User: The target is the cyclin-dependent kinases regulatory subunit, and the binder is an 88-residue minibinder.

Target sequence: MSASPHDFYYSNKYSDDRYEYRHVHVPKDLVRLIPKDRLMSEKEWRSLGIQQSQGWVHYMIHTPERHVLLFRRPLKDIICDEKNGSVKEQVN

Starting design: MSLRERMEELAAELRALAEGDEELRRRLAYVHLLQARLARHEEEMRLVREGKIEPSENPEEALRRIVGAFEEVERLAKEAIARKRAAQ

The predicted pose of the binder on its target:
């Protein structure tokens, strides 16, 4: 059994005054690769197979359901972190 | 009131107060997470009833986790809302 792109579930986006958010369900056979007590870098969660645009940050741990990863990114009118290398632009 | 309606009501209350407040912003995002989890659970149960899929786990346990997580975030969010209103 191996994970494929459609084994991931990507939620609809939701937002507040500063960020948009989404969460991603990771296939159960990959959950063991998710750190229990720290947030993952972009390189780490992309290595799990998560495919989403730039700017998303794993920002909070959802302890009751370890397979659920919580992401957010700044809205357009907030200056993006320069260290992620992206130019200031909207990402879908 | 249904679980879905309780989640919607809490989200609306948090949204009204979350501007500029990182604690309430995080709690609102968490309620949105649980709304999506419930919607997915309901869709999976529909497909199971229609015979199209097998449940991925015990449905009662899955729903119980969603309810438990919501009750915890509801309690914490209401405490945070009360603190914010008392400080105004």
């Amino acid at each position: 059994m191996s994970a494929s792109p459609h084994d991931f579930y990507y939620s609809n986006k939701y937002s507040d005054d500063r960020y948009e958010y989404r969460h991603v369900h990771v296939p159960k056979d990959l959950v063991r690769l998710i750190p229990k007590d720290r947030l993952m870098s972009e390189k780490e969660w992309r290595s799990l197979g998560i495919q989403q645009s730039q700017g998303w940050v794993h920002y909070m741990i959802h302890t009751p359901e370890r397979h659920v990863l919580l992401f957010r990114r700044p809205l357009k009118d907030i200056i993006c972190d320069e260290k992620n290398g992206s130019v200031k632009e909207q990402v879908n | 009131m249904s679980l879905r309606e309780r989640m919607e009501e809490l989200a609306a209350e948090l949204r009204a107060l979350a501007e500029g407040d990182e604690e309430l912003r995080r709690r609102l995002a968490y309620v949105h997470l649980l709304q999506a989890r419930l919607a997915r659970h309901e869709e999976e149960m529909r497909l199971v009833r229609e015979g199209k899929i097998e449940p991925s786990e015990n449905p009662e346990e899955a729903l119980r986790r969603i309810v438990g997580a919501f009750e915890e975030v509801e309690r914490l969010a209401k405490e945070a809302i009360a603190r914010k209103r008392a400080a105004q």

How does this design sit on the target?

Expert: Mainly through its second helix. Binder Ala29, His32 and Leu33 lie against a largely aromatic patch that includes target Tyr14, Tyr21, His23 and Leu70. Around it, binder Glu22 forms a salt bridge with target Arg72, binder Arg25 with target Asp16 and Asp17, and binder Arg37 with target Glu65. All structures and binding effects here are computed, not measured, and may be mistaken.

User: Binder Ala29 rests against target Tyr21. Compare the Ala29 to Phe variant with the starting design: which is predicted to bind more tightly?

Expert: The starting design, by a wide predicted margin. The variant cannot be placed reliably on the target. A phenyl ring probably needs more room than the helix leaves here.

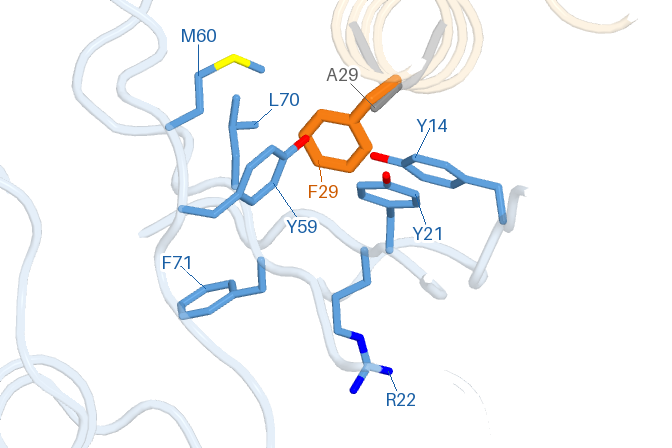
Binder Ala29 to Phe, overlaid on the earlier pose near target Tyr21 and Tyr59, with the old side chain gray, the new one orange and target residues blue. Each close-up shows one of several predicted models, with close polar atoms joined by dashes; the description keeps to bonds found in a majority of the models.

User: Binder His32 touches target Tyr14. Predict the effect of His32 to Ile on complex formation.

Expert: Complex formation is predicted to be disfavoured. No dependable pose emerges, so contacts cannot explain it, though isoleucine's branch near the backbone may fit awkwardly.

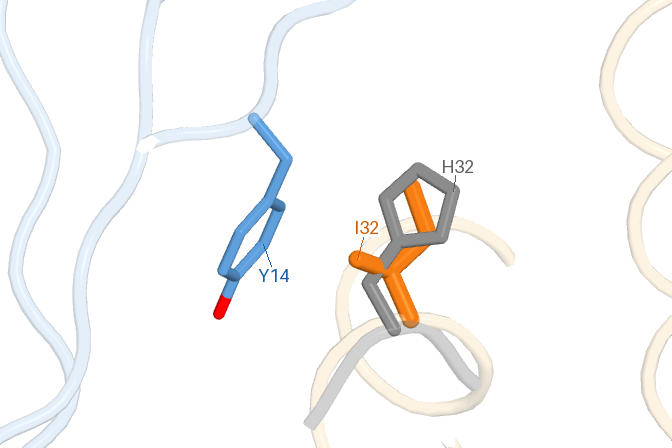
Binder His32 to Ile, beside target Tyr14.

User: At that same contact with target Tyr14, does His32 to Met make this a weaker binder?

Expert: No, it is predicted to make a much stronger one, and this becomes the working design. Met32 lies against target Tyr14, Ser15 and Tyr21. Its flexible, unbranched chain plausibly adapts to both rings. Elsewhere, binder Leu33 loses contact with target His62, and binder Glu57 loses its salt bridge to target Lys28.

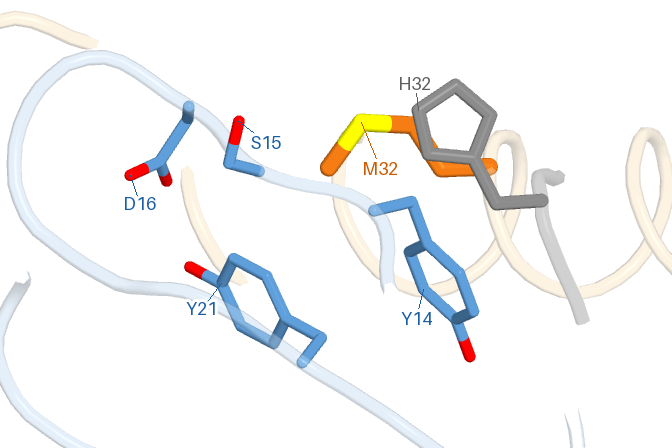
Binder His32 to Met, with target Tyr14, Ser15, Asp16 and Tyr21.

User: Back at the binder alanine facing target Tyr21, does Ala29 to Tyr improve binding, or is it a liability?

Expert: It's a severe predicted liability, with no trustworthy placement. Stacking one tyrosine on another requires space, which this position seems to lack.

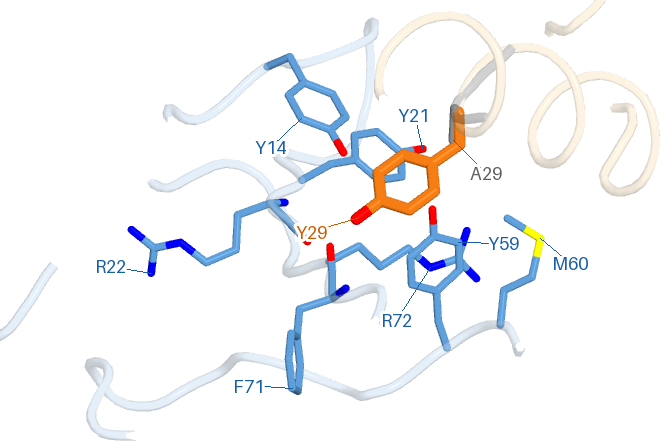
Binder Ala29 to Tyr, overlaid on the earlier pose near target Tyr21, Tyr59 and Met60.

User: True or false: Ala29 to Met, also next to target Tyr21, weakens the binder.

Expert: True, it is predicted to become far weaker, and its position on the target is uncertain. Flexibility apparently does not make up for the added volume.

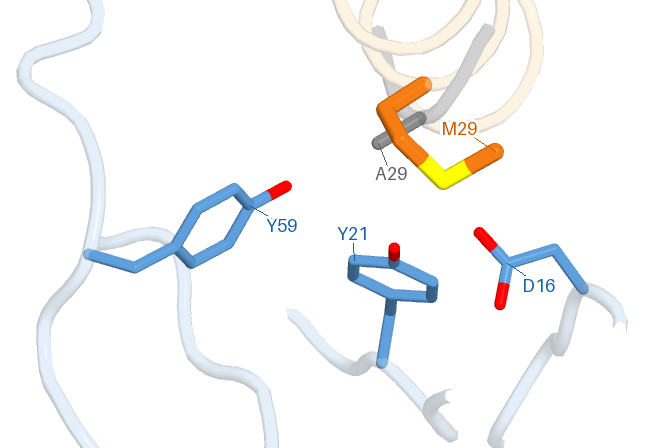
Binder Ala29 to Met, with target Asp16, Tyr21 and Tyr59.

User: Binder Arg26 hydrogen-bonds to the backbone of target Tyr59, touches Met60 and sits near the target's like-charged Arg72. Would Arg26 to Trp hurt how the binder sticks?

Expert: Yes, it's predicted to hurt badly. Trp26 still meets target Met60, but the hydrogen bond is gone. That loss, together with a rigid, bulky ring, may outweigh any relief from charge repulsion.

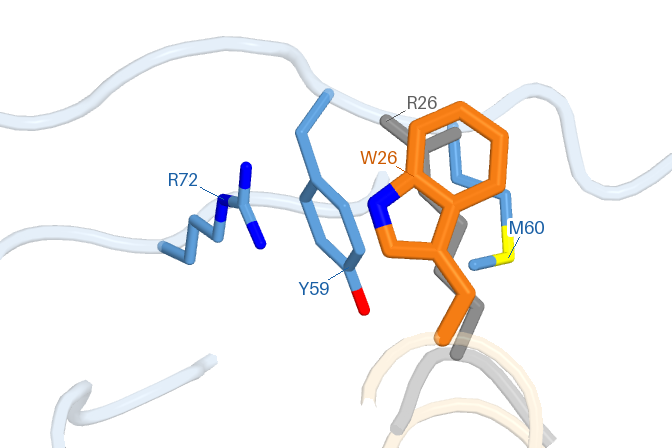
Binder Arg26 to Trp, with target Tyr59, Met60 and Arg72.

User: Binder Glu22 pairs with target Arg72. Which binds more tightly, the Glu22 to Gln variant or the working design?

Expert: The working design is expected to. Gln22 makes no lasting target contact. Because glutamine is similar in size but neutral, the lost charge pairing is the likely cause.

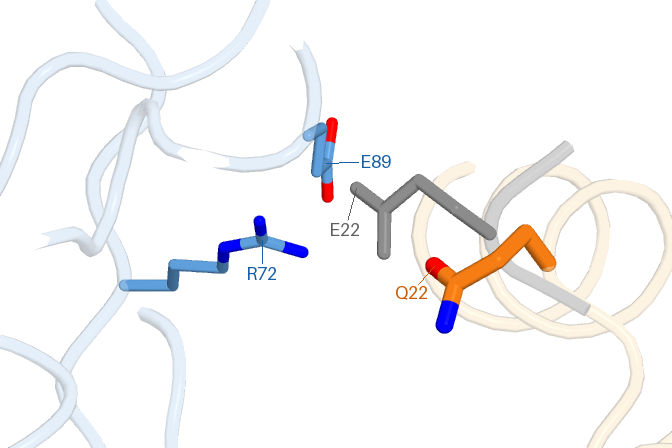
Binder Glu22 to Gln, with target Arg72 and Glu89.

User: Binder Glu19 lies near target Asp17, Met32 meets target Tyr14, Ser15 and Tyr21, and Ala36 grazes target Tyr14 and His23. What do Glu19 to His, Met32 to Phe and Ala36 to Asn together do to complex formation?

Expert: It is predicted to be strongly disfavoured. His19 hardly reaches target Asp17, Phe32 keeps only target Tyr14, and Asn36 hydrogen-bonds to target Tyr9 while touching His23. Binder Ala29 also loses target Tyr21, and binder Tyr30 loses its hydrogen bond to target His62. Looser central packing may be responsible, but no single substitution can be blamed.

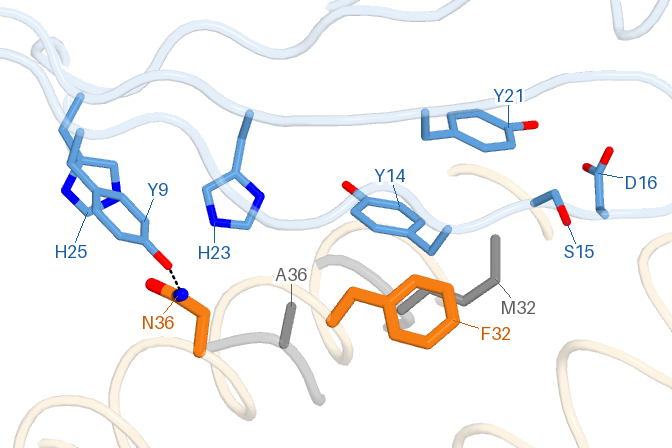
Binder Met32 to Phe and Ala36 to Asn, with target Tyr9, Tyr14, Tyr21 and His23.

User: Does Ala29 to Leu, at the contact with target Tyr21, make the binder weaker?

Expert: Yes, much weaker in the prediction, with no convincing bound arrangement. Aliphatic and aromatic replacements fare alike, which suggests that size is the problem.

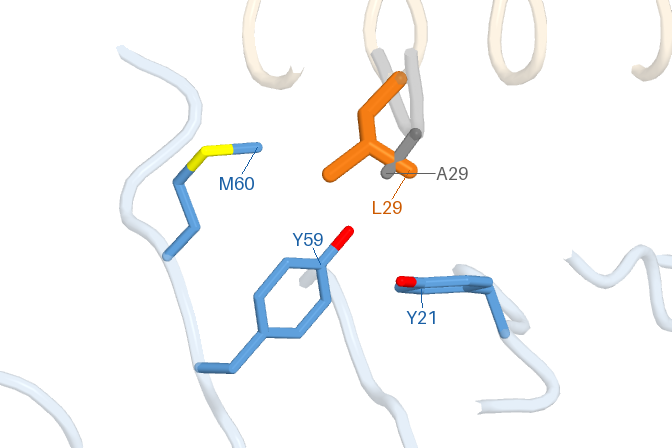
Binder Ala29 to Leu, with target Tyr21, Tyr59 and Met60.

User: Binder Met32 spans target Tyr14, Ser15 and Tyr21. Is Met32 to Ser an improvement or a liability?

Expert: It's predicted to be a major liability. Ser32 retains only target Tyr14, and a few contacts gained elsewhere do not compensate. Serine is probably too short and polar to cover both tyrosines.

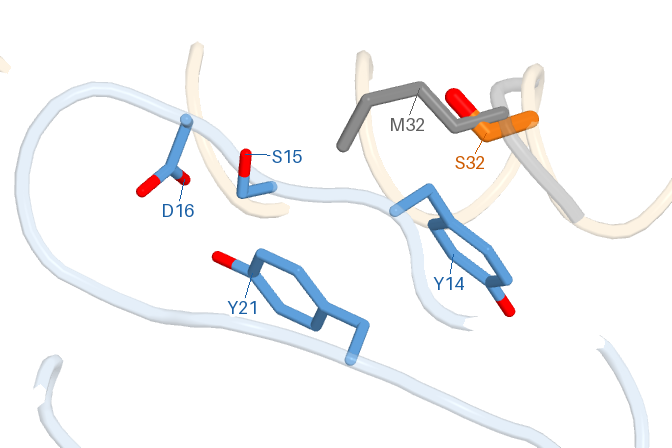
Binder Met32 to Ser, with target Tyr14, Ser15 and Tyr21.

User: Binder Arg26 contacts target Tyr59 and Met60, Leu33 rests on target His23 and Leu70, and Arg37 pairs with target Glu65. True or false: combining Arg26 to Gln, Leu33 to Arg and Arg37 to Met weakens binding.

Expert: True, predicted binding falls sharply, and no pose is reliable. Putting a charge against target Leu70 while removing a salt bridge could be costly, although the three effects cannot be separated.

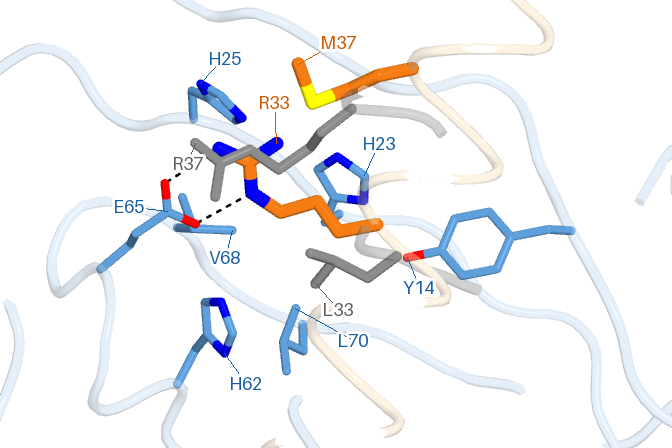
Binder Leu33 to Arg and Arg37 to Met, with target His23, Glu65 and Leu70.

User: Binder Arg26 bonds to target Tyr59, Leu28 just brushes target Asp16, and Ala29 faces target Tyr21. Would Arg26 to Lys, Leu28 to Val and Ala29 to Glu together hurt binding?

Expert: Yes, they're predicted to hurt a great deal, leaving the binding mode unresolved. Glu29 would fit the pattern of crowding at that position, but the other substitutions may contribute.

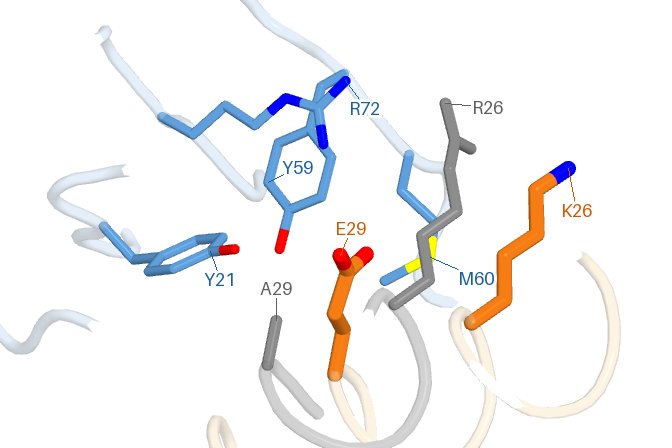
Binder Ala29 to Glu and Arg26 to Lys, with target Tyr21, Tyr59, Met60 and Arg72.

User: Met32 to Tyr replaces the binder side chain lying across target Tyr14, Ser15 and Tyr21. Does this variant or the working design bind more tightly?

Expert: The working design is predicted to, by far. The variant has no well-defined pose. A stiff ring presumably cannot follow the surface as methionine does.

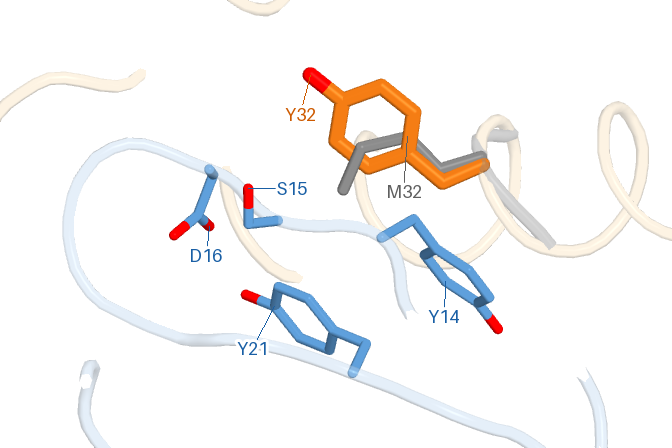
Binder Met32 to Tyr, overlaid on the earlier pose near target Tyr14, Ser15 and Tyr21.

User: Binder Arg40 leans on target Tyr9. Predict how Arg40 to Pro affects complex formation.

Expert: Complex formation is predicted to be strongly favoured, so Pro40 joins Met32 in the working design. Pro40 itself has no persistent target contact. Binder Tyr30 gains packing against target Met60 and Leu70, while Met32 loses target Ser15. Proline tends to disrupt helices and might shift how this one sits, but the contacts do not clearly explain so large a gain.

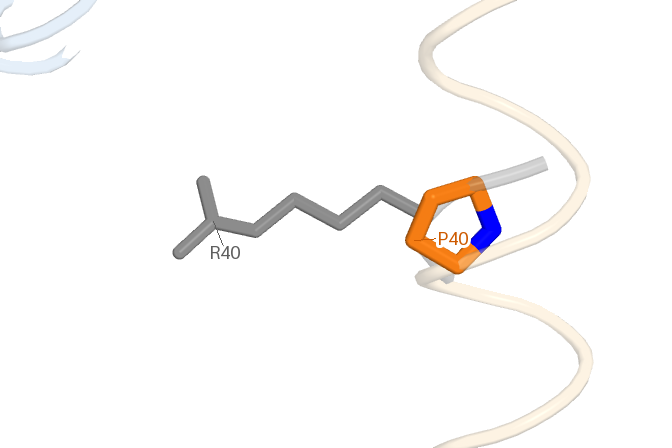
Binder Arg40 to Pro, with the old binder overlaid on the new pose and no target residue close enough to be drawn.

User: Binder Leu33 now touches target His23, His62 and Leu70, while Pro40 and the loop residue Ser56 have no regular partner. Do Leu33 to Phe, Pro40 to Arg and Ser56 to Glu together make a weaker binder?

Expert: No, a stronger one is predicted, and it becomes the working design. Phe33 keeps leucine's partners and adds target Tyr14 and Val68. Arg40 returns to target Tyr9, and Glu56 forms a salt bridge with target Lys28. Target Glu65 gains contact with binder Arg65 but loses binder His41 and Ile66. Fuller packing by the ring and the new charge pair are both plausible contributors, though neither is tested alone.

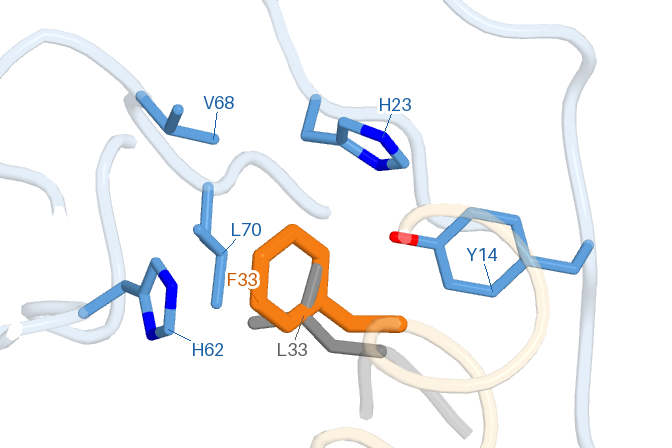
Binder Leu33 to Phe, with target Tyr14, His23, His62, Val68 and Leu70.

User: Binder Ala36 only skims target Tyr14 and His23. Does Ala36 to Trp improve binding, or is it a liability?

Expert: It's a large liability in the prediction. Trp36 reaches target Ser11 and His23, but binder Phe33 loses target Tyr14 and binder Arg37 loses target His25. The big ring seems to make its contacts at its neighbours' expense.

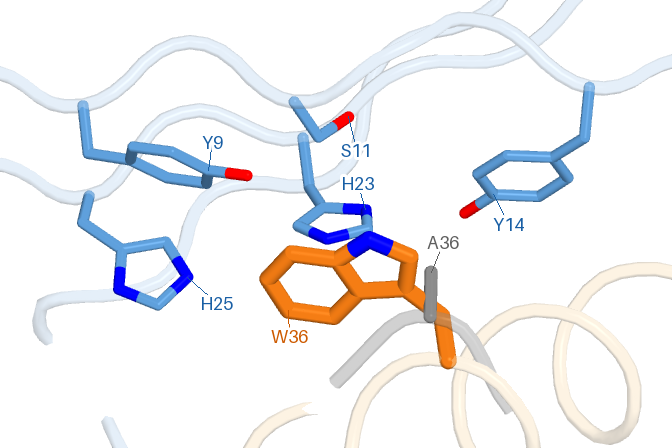
Binder Ala36 to Trp, with target Ser11, Tyr14, His23 and His25.

User: Binder Arg26 contacts target Tyr59 and Met60, Met32 covers target Tyr14, Ser15 and Tyr21, and Arg40 meets target Tyr9. True or false: Arg26 to Thr, Met32 to Leu and Arg40 to Asn together weaken binding.

Expert: False; predicted binding barely shifts, and the working design stays. Thr26 only grazes target Met60, Leu32 keeps just target Tyr14, and binder Glu22 loses its salt bridge. Asn40, however, hydrogen-bonds to target Tyr9 and His23. Gains may offset losses, so the substitutions need not each be neutral.

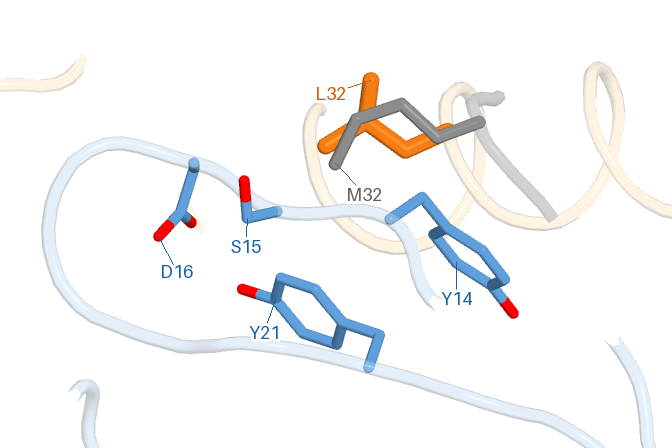
Binder Met32 to Leu, with target Tyr14, Ser15 and Tyr21.

User: Binder Lys52 sits in a loop without a stable target contact. Would Lys52 to Met hurt how the binder sticks?

Expert: No, no real effect is predicted, and the substitution is not kept. Met52 finds no lasting partner either, which probably explains the indifference.

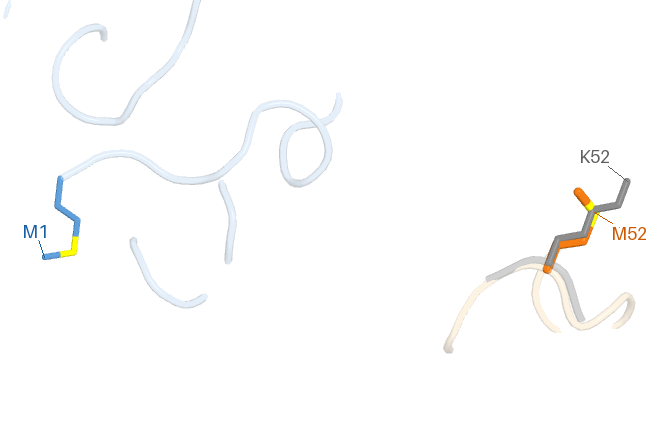
Binder Lys52 to Met, with target Met1.

User: Which design comes out best overall?

Expert: The one carrying His32 to Met, Leu33 to Phe and Ser56 to Glu, with arginine back at position 40. It is predicted to bind far better than the starting design, and its interface is modelled with confidence.

Final design: MSLRERMEELAAELRALAEGDEELRRRLAYVMFLQARLARHEEEMRLVREGKIEPEENPEEALRRIVGAFEEVERLAKEAIARKRAAQ

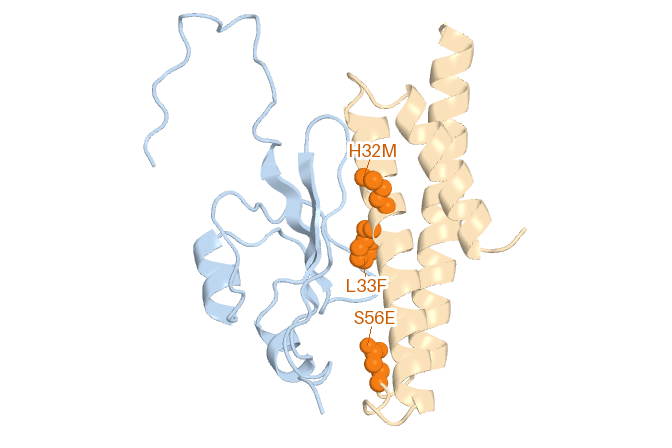
The whole final complex, with the target pale blue, the binder pale orange and side chains that differ from the start as orange spheres.

User: What does this target want from a binder?

Expert: The predictions favour a helix that fits closely against the target's aromatic patch. Binder position 29 should stay small, as alanine against target Tyr21. Position 32 does best with flexible methionine across target Tyr14 and Tyr21, though leucine is tolerated in one combination. Position 33 suits a hydrophobic side chain, with phenylalanine in the best design, and binder Tyr30 adds packing and a hydrogen bond to target His62.

Around that centre, the favoured design matches charges: binder Glu22 with target Arg72, Arg25 with target Asp16 and Asp17, Arg37 with target Glu65, and Glu56 with target Lys28. Only the first pair is probed by a lone substitution. Binder Arg26 bonds to the backbone of target Tyr59, while position 40 appears more permissive.

The predictions argue against enlarging binder Ala29, placing isoleucine, serine or tyrosine at 32, neutralising Glu22, or putting tryptophan at 26 or 36.